# Shaping a nanobody against a UBP-type domain-containing protein

Here is our target, a UBP-type domain-containing protein, or possibly one domain of it: MTSDTGIDPTVPPSGTGCVECDAADGWWFHLRRCASCGHVGCCDSSPGQHATGHYRSTGHPVVQSFEPGEEWYWDYATSEVRESGPELAPPGSHPADQPSPGPAGRVPADWASTLHR

And here is the nanobody we start from: QVQLQESGGGLVQPGGSLRLSCAASGFTLSRHDNYWVRQAPEKGLEWVSTIRGATGSTYYKDSVKGRFTVSRDNAKNTLYLQMNSLKPEDAAQYYCATLISPGPGDIFYRGQGTQVTVSS

Computed backbone of the complex, before any changes:
Amino acid sequence: MTSDTGIDPTVPPSGTGCVECDAADGWWFHLRRCASCGHVGCCDSSPGQHATGHYRSTGHPVVQSFEPGEEWYWDYATSEVRESGPELAPPGSHPADQPSPGPAGRVPADWASTLHR
Amino acid sequence: QVQLQESGGGLVQPGGSLRLSCAASGFTLSRHDNYWVRQAPEKGLEWVSTIRGATGSTYYKDSVKGRFTVSRDNAKNTLYLQMNSLKPEDAAQYYCATLISPGPGDIFYRGQGTQVTVSS
């Protein structure tokens, strides 16, 4: 696998949840891991959109899905999906028993009312 | 074209059972998180159950635990909701829904729904 600008395969993820959501008792649908610094943030479908916020504040352009069984990358700078890339430092995902939306105990009872076509 | 089509709704008495189906086309159901949600008149959309694509783990709203079972038949690309011990408060339009990646966010898809009526 070829590394490129914005990917450091040696950097582990910041944790198993969205950094900003964990600090604020927030919740998420899915998680993304910054391929440069390991920041774990929530996806754009989530209320906080913290992975995109991290890109905007740092310029780090590439995230990998942090969902179990997903290996794809998203490049914010080019708006392109990459189906593969270098193996990043473990763990490759949040724990398999973490729900979506999650985490348990922070998801509002009416979260489904936020879904729109 | 991504499509979801629910079926299996109907009229049942309290304590009865129904099995809802959700046929998916245009994508592989087992690669994504799948949800059952419902909407009763004058209420918002309410989550009922989740089955995770990657792990197959299932989750349920507290009021349906032990009565409802979500499952998936990958060969038929179909999601199911087995509903037992139905109560009047379960009456609603039921939708299956899928959040589809990849990208910075997920795209939410749902079908047209199927009506469940529980008569007293």

We number each chain sequentially, without an antibody numbering scheme. Every structure and every effect on binding here is a computational prediction, not a measurement.

Let's look at the site. The binder's CDR3 loop lies across the target's Phe29, His30 and Arg32, reaching Asp44, Ser45, Trp72 and Trp74. CDR2 meets the target's loops around Glu67 and from Ala96 to Ser100, while CDR1 spans the target's His30, Ser100 and Trp111. The framework joins in along the short target helix from Trp111 to Ser113.

Each variant is built on the best design so far, which we call the reference.

## CDR1 and CDR2 along the target's Ser100 loop

Given asparagine in place of the binder's Tyr35, in CDR1, the variant is expected to fall far short of the reference in binding. Tyrosine hydrogen-bonds to the target's Ser100, backbone included, and rests against Trp111. Asparagine makes no lasting contact, presumably because it is too short, and the binder's Asp33 and Arg52 also let go of that serine. We keep tyrosine.

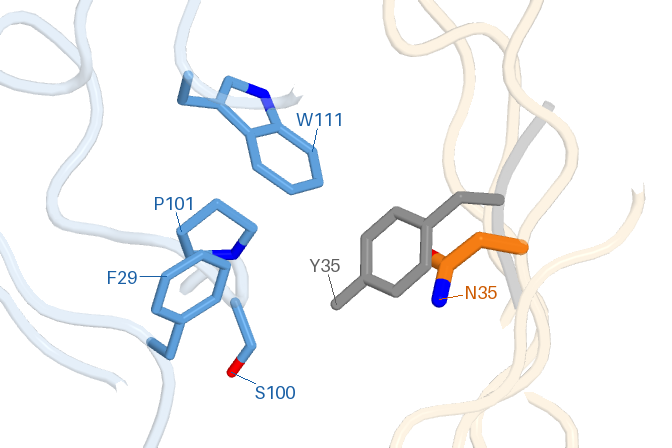
Asparagine (orange) in place of Tyr35 (gray), with the target's Phe29, Ser100, Pro101 and Trp111 in blue. Here and below, any dashes link polar atoms that lie close in one sampled model; only those that persist from model to model count as bonds in the text.

When introduced into CDR2, glutamate in place of Thr55 is predicted to impair binding. Threonine sits against the target's Ala96, whereas glutamate only grazes Ala96 and Pro68. A long, charged side chain probably gains little from this small nonpolar patch, and threonine stays.

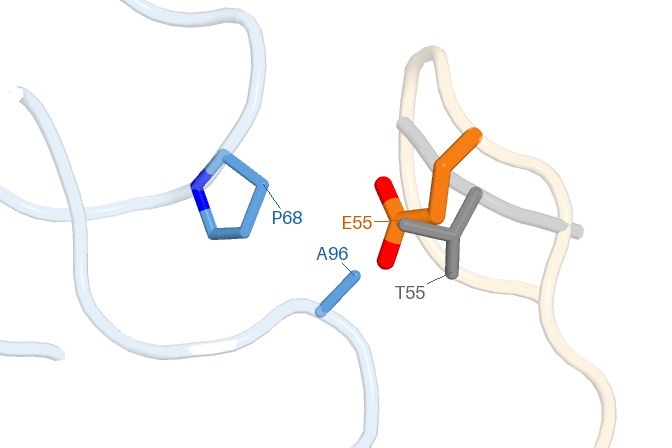
Glutamate in place of Thr55, beside the target's Pro68 and Ala96.

Grafting leucine onto the reference in place of Tyr59, also in CDR2, loosens its modelled grip. Leucine preserves the packing against the target's Pro99 but has no hydroxyl for tyrosine's hydrogen bond to the Asp97 backbone. That suggests packing is only part of the job here, so we stay with the starting design.

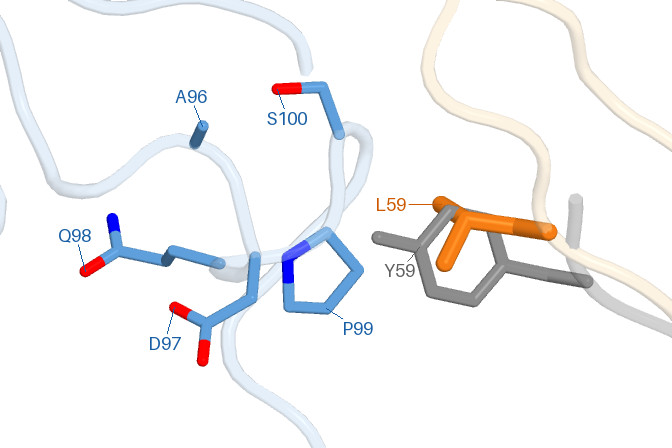
Leucine in place of Tyr59, along the target's Ala96 to Ser100.

## Around the target's His30 and Arg32

With aspartate in place of Ser101, in CDR3, the binder is predicted to hold the target more tightly. Serine simply leans on the target's Trp72. Aspartate forms a hydrogen bond with the target's His30 and a salt bridge with Arg32, and this pairing plausibly outweighs the hydrogen bonds lost at the binder's Tyr35, Tyr59 and Gly103. This variant becomes our reference.

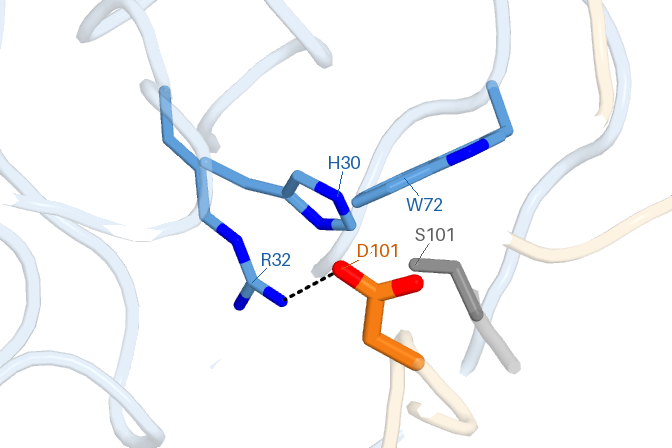
Aspartate in place of Ser101, with the target's His30, Arg32 and Trp72.

Given tryptophan in place of Asp33 in CDR1, leucine in place of Tyr59 in CDR2 and threonine in place of Leu99 in CDR3, the variant is expected to bind far less well than the reference. The whole nanobody sits differently. Position 33 trades hydrogen bonds with the target's His30 and Ser100 for packing along Gly69 to Trp72. Position 59 moves from the target's Pro99 to Gly69, and position 99 leaves the target's Phe29, His30 and Ser45. We cannot blame any one replacement, and none is carried forward.

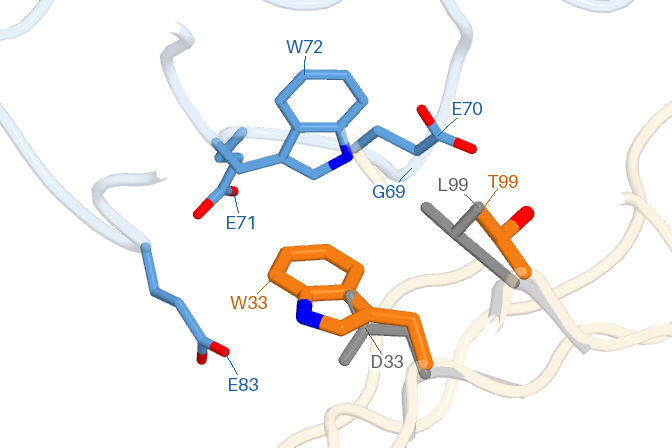
Tryptophan in place of Asp33 and threonine in place of Leu99, with the old binder laid onto the new pose near the target's Gly69 to Trp72.

When introduced into CDR3, leucine in place of Asp106 improves predicted binding. Aspartate has a salt bridge to the target's Arg32 and a hydrogen bond to the Asp44 backbone. Leucine gives these up and settles against the target's Phe29, His30 and Ser45, keeping its own backbone bond to Ser45. Why might that trade pay? The binder's Asp101 already pairs with the arginine, so covering the nearby rings may be worth more than another charge. We adopt leucine.

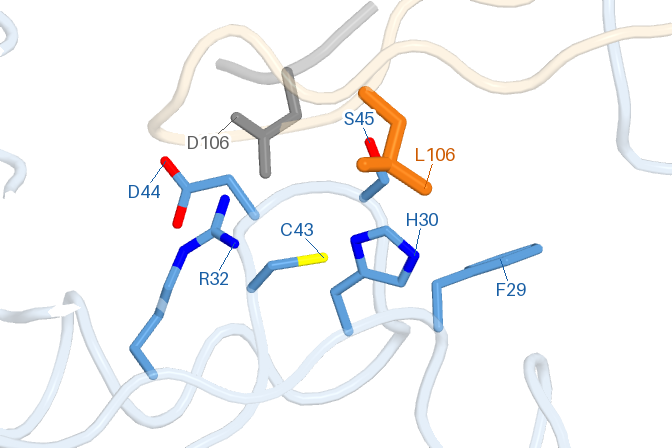
Leucine in place of Asp106, among the target's Phe29, His30, Arg32, Asp44 and Ser45.

## Toward the target's Trp111 and Leu115

Putting leucine in place of the reference's Tyr35 weakens its computed hold. Leucine still reaches the target's Trp111, but the hydrogen bond to the Ser100 backbone disappears, and the framework's Leu45 comes away from the target's Ala112 and Ser113. Taken with the asparagine result, this suggests that tyrosine's ring and hydroxyl both matter. Tyrosine remains.

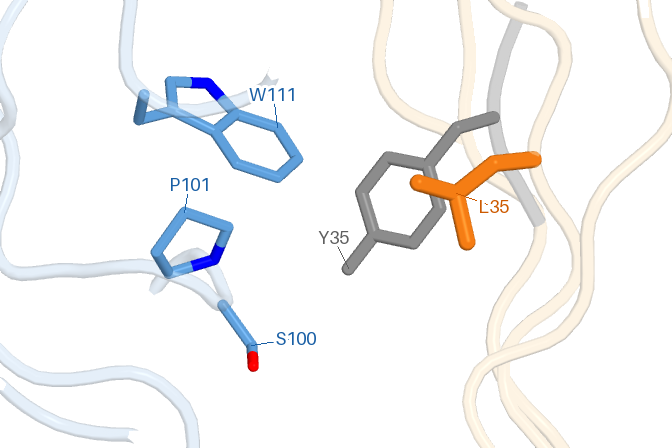
Leucine in place of Tyr35, near the target's Ser100, Pro101 and Trp111.

With arginine in place of Ala54 in CDR2, plus methionine in place of Leu99 and tyrosine in place of Phe108 in CDR3, the binder appears in the model to bind more tightly. Where alanine hardly reaches the target, arginine lies against its Gly69 and hydrogen-bonds to the backbone there. Flexible methionine keeps leucine's contact with the target's Phe29 and adds Leu115. Tyrosine, like phenylalanine, covers the target's Leu115 and His116, though it loses Arg117. We cannot divide the credit, and all three enter the reference.

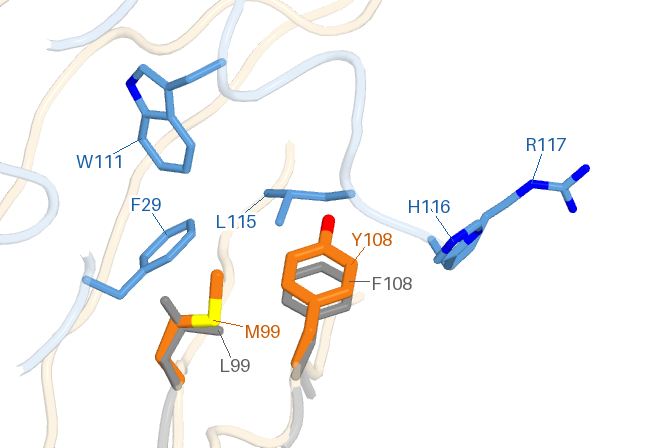
Tyrosine in place of Phe108 and methionine in place of Leu99, with the target's Phe29, Leu115, His116 and Arg117.

## The CDR2 flank and the CDR3 loop

Given arginine in place of the binder's Tyr59, we expect binding to fall far below that of the reference. In this reference, tyrosine again bonds to the target's Asp97 backbone while lying on Pro99. Arginine instead forms a salt bridge with the target's Glu71, and the nanobody docks differently. The new charge pair apparently cannot make up for the arrangement it leaves behind, so we set it aside.

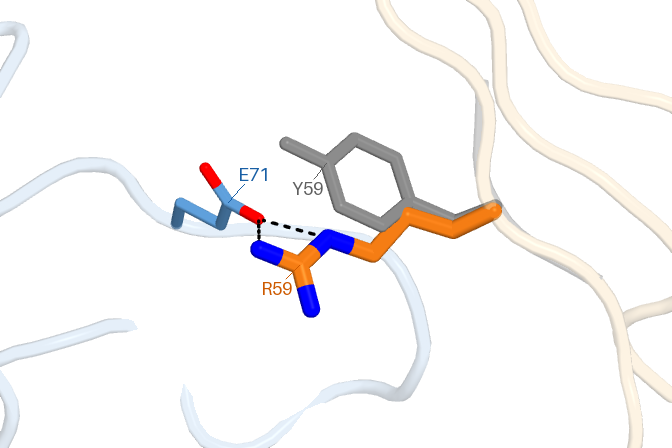
Arginine in place of Tyr59, with the old binder laid onto the new pose beside the target's Glu71.

When introduced into CDR3, leucine in place of Pro104 is predicted to impair binding severely. Proline nestles against the target's Asp44 and Trp74, while its backbone hydrogen-bonds to Arg32 and Asp44. With leucine, the binder cannot be placed reliably, so we have no new contacts to read. Proline's rigid ring may hold the loop in shape, and we retain it.

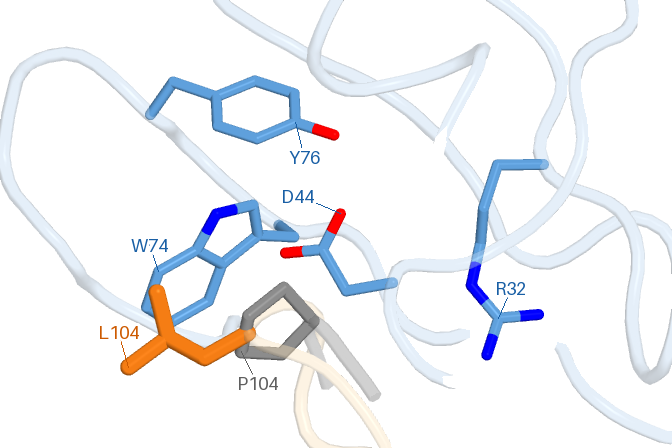
Leucine in place of Pro104, with the target's Arg32, Asp44, Trp74 and Tyr76.

Grafting phenylalanine onto the reference in place of Leu106 greatly loosens its predicted grip. Yet the ring keeps leucine's contacts and adds the target's Cys43 and Leu115, so the local contacts don't explain the result. Farther away, the binder's Leu45 and Arg52 lose hydrogen bonds to the target's backbone. Perhaps the extra bulk shifts the rest of the nanobody. Leucine stays.

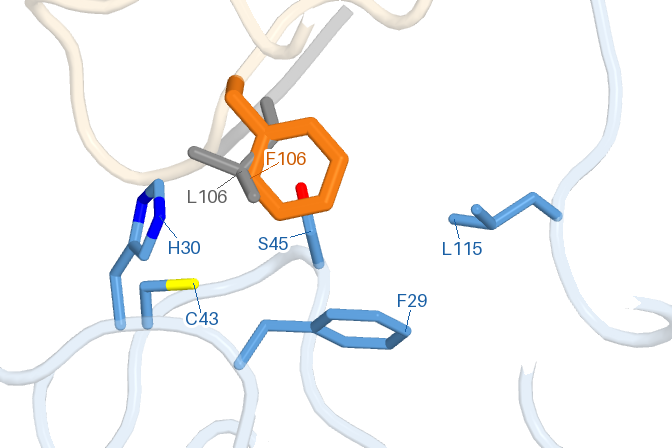
Phenylalanine in place of Leu106, among the target's Phe29, His30, Cys43, Ser45 and Leu115.

## Polar contacts at the target's His30 and Ala96

With tyrosine in place of Asp33, in CDR1, the binder is modelled as binding far less tightly. Aspartate hydrogen-bonds to the target's His30, while the tyrosine variant finds no dependable position on the target. Losing that compact, charged acceptor is a plausible cause, and the reference stands.

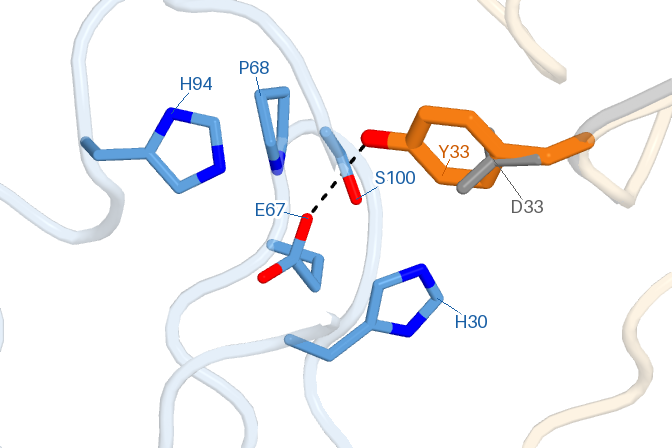
Tyrosine in place of Asp33, with the target's His30, Glu67, His94 and Ser100.

Given proline in place of Ser57, in CDR2, the variant is expected to roughly equal the reference in binding. Serine hydrogen-bonds to the backbone of the target's Ala96, and proline merely brushes Ala96 and Asp97. That bond seems dispensable, but with nothing gained we keep serine.

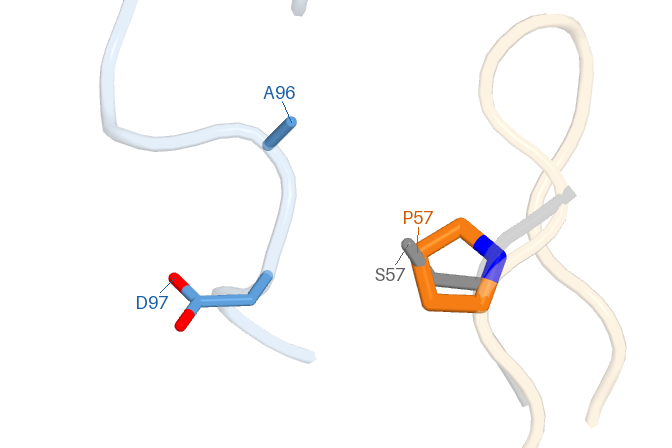
Proline in place of Ser57, beside the target's Ala96 and Asp97.

When introduced into this binder, serine in place of Asp33 sharply reduces predicted binding. Where aspartate engages the target's His30, we again have no trustworthy structure. Since small serine fails as bulky tyrosine does, crowding alone is an unlikely explanation, and we infer that the carboxylate itself matters. Aspartate remains.

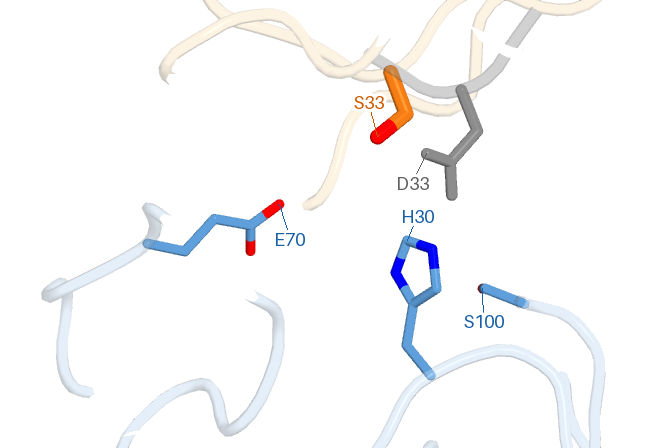
Serine in place of Asp33, with the target's His30, Glu70 and Ser100.

## Across CDR2 and CDR3

Giving the reference proline in place of Ser57, phenylalanine in place of Pro102 and asparagine in place of Ile107 leaves its computed grip about the same. Position 57 again loses its bond to the target's Ala96. In CDR3, Pro102 only skims the target's Trp74 and Val81, and phenylalanine makes no persistent contact. Neither does either residue at 107. These side chains seem to carry little load, and the reference is unchanged.

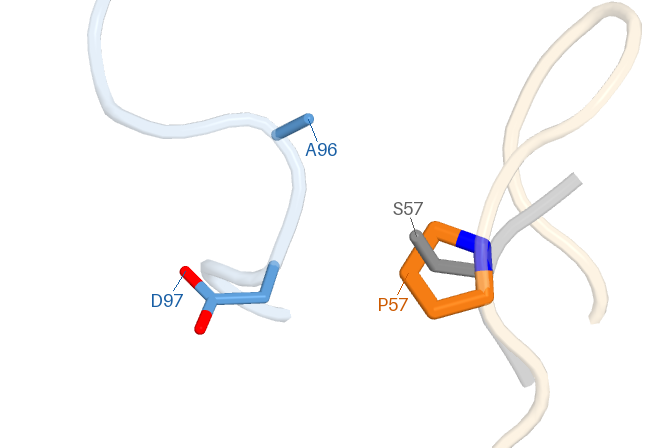
Proline in place of Ser57 in the combined variant, next to the target's Ala96 and Asp97.

With lysine in place of Tyr59, tyrosine in place of Asp101 and tyrosine in place of Pro102, the binder is predicted to bind much less tightly. It adopts another orientation, with lysine pairing with the target's Glu71, as arginine does at this position. Position 101 abandons the target's His30, Arg32 and Trp72 for Val81, and the tyrosine at 102 finds no stable partner. The losses at 59 and 101 could each contribute. We keep none of these replacements.

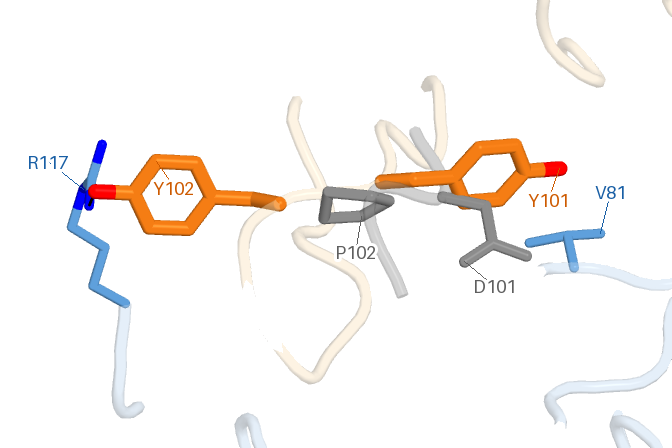
Tyrosines in place of Asp101 and Pro102, with the old binder laid onto the new pose and the target's Val81 and Arg117 drawn.

Given threonine in place of Arg52, lysine in place of Thr55 and methionine in place of Gly103, the variant is expected to trail the reference badly in binding. Consider what the binder's Arg52 does: it forms a salt bridge with the target's Glu67, hydrogen-bonds to His94 and the Gln98 backbone, and lies along Pro99 and Ser100. Threonine could hardly span all that. But lysine may also disturb packing against the target's Pro68 and Ala96, and methionine may strain CDR3 where glycine scarcely meets the target. No reliable complex emerges, the causes remain entangled, and the reference holds.

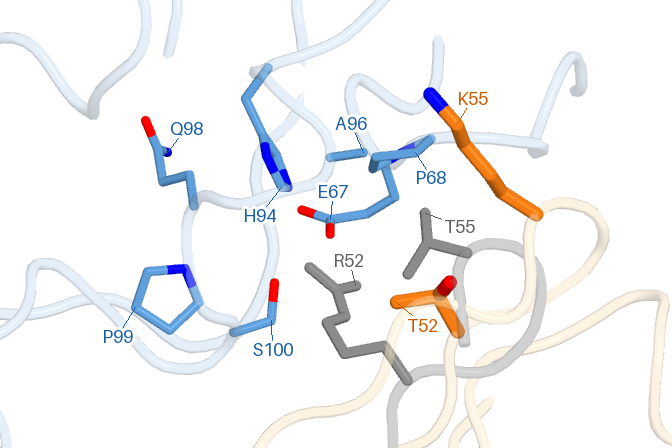
Threonine in place of Arg52 and lysine in place of Thr55, with the target's Glu67, Pro68, His94, Ala96 and Gln98 to Ser100.

When introduced into CDR2, aspartate in place of Arg54 greatly weakens predicted binding. Aspartate still touches the target's Gly69 but loses arginine's hydrogen bond to its backbone. Alanine lacks that bond too, so the large penalty may also reflect placing a negative charge near the target's Glu67 and Glu70. We keep arginine.

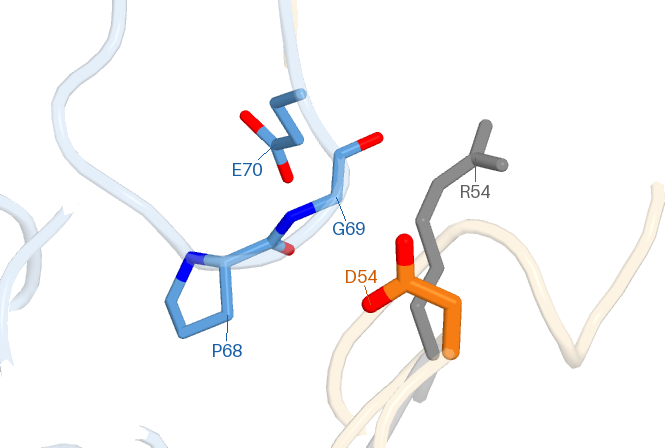
Aspartate in place of Arg54, beside the target's Pro68, Gly69 and Glu70.

## The whole interface

Our best design has arginine in place of Ala54, methionine in place of Leu99, aspartate in place of Ser101, leucine in place of Asp106 and tyrosine in place of Phe108. It is predicted to bind far better than the starting nanobody.

Here is its sequence: QVQLQESGGGLVQPGGSLRLSCAASGFTLSRHDNYWVRQAPEKGLEWVSTIRGRTGSTYYKDSVKGRFTVSRDNAKNTLYLQMNSLKPEDAAQYYCATMIDPGPGLIYYRGQGTQVTVSS

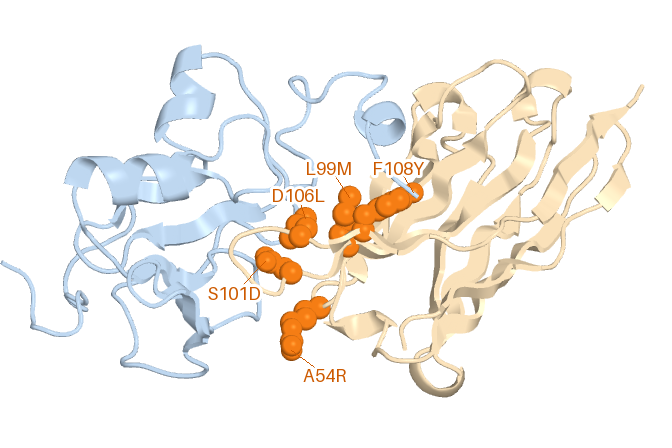
The whole final complex, with the target in pale blue, the binder in pale orange and the side chains that differ from the start as orange spheres.

So what does this target want? The predictions favor aspartates at binder positions 33 and 101, both engaging the target's His30 and the latter also its Arg32. In CDR3 they favor proline at 104 and, with Asp101 present, leucine at 106 over either an acid or a larger ring. They prefer tyrosines at binder positions 35 and 59, each combining packing with a hydrogen bond to the target's backbone, and threonine over glutamate at 55.

The binder's Arg54, Met99 and Tyr108 are favored as a group. Its Arg52 looks important from its contacts, though it is never replaced alone, and the framework's Leu45 and Trp47, untested here, cover the target's short helix. Binder positions 57, 102 and 107 appear more forgiving.

Finally, the predictions argue against acids at binder positions 54 and 55, against extra bulk at 106, and against a positive charge at 59, which may draw the nanobody toward the target's Glu71 and out of its favored orientation.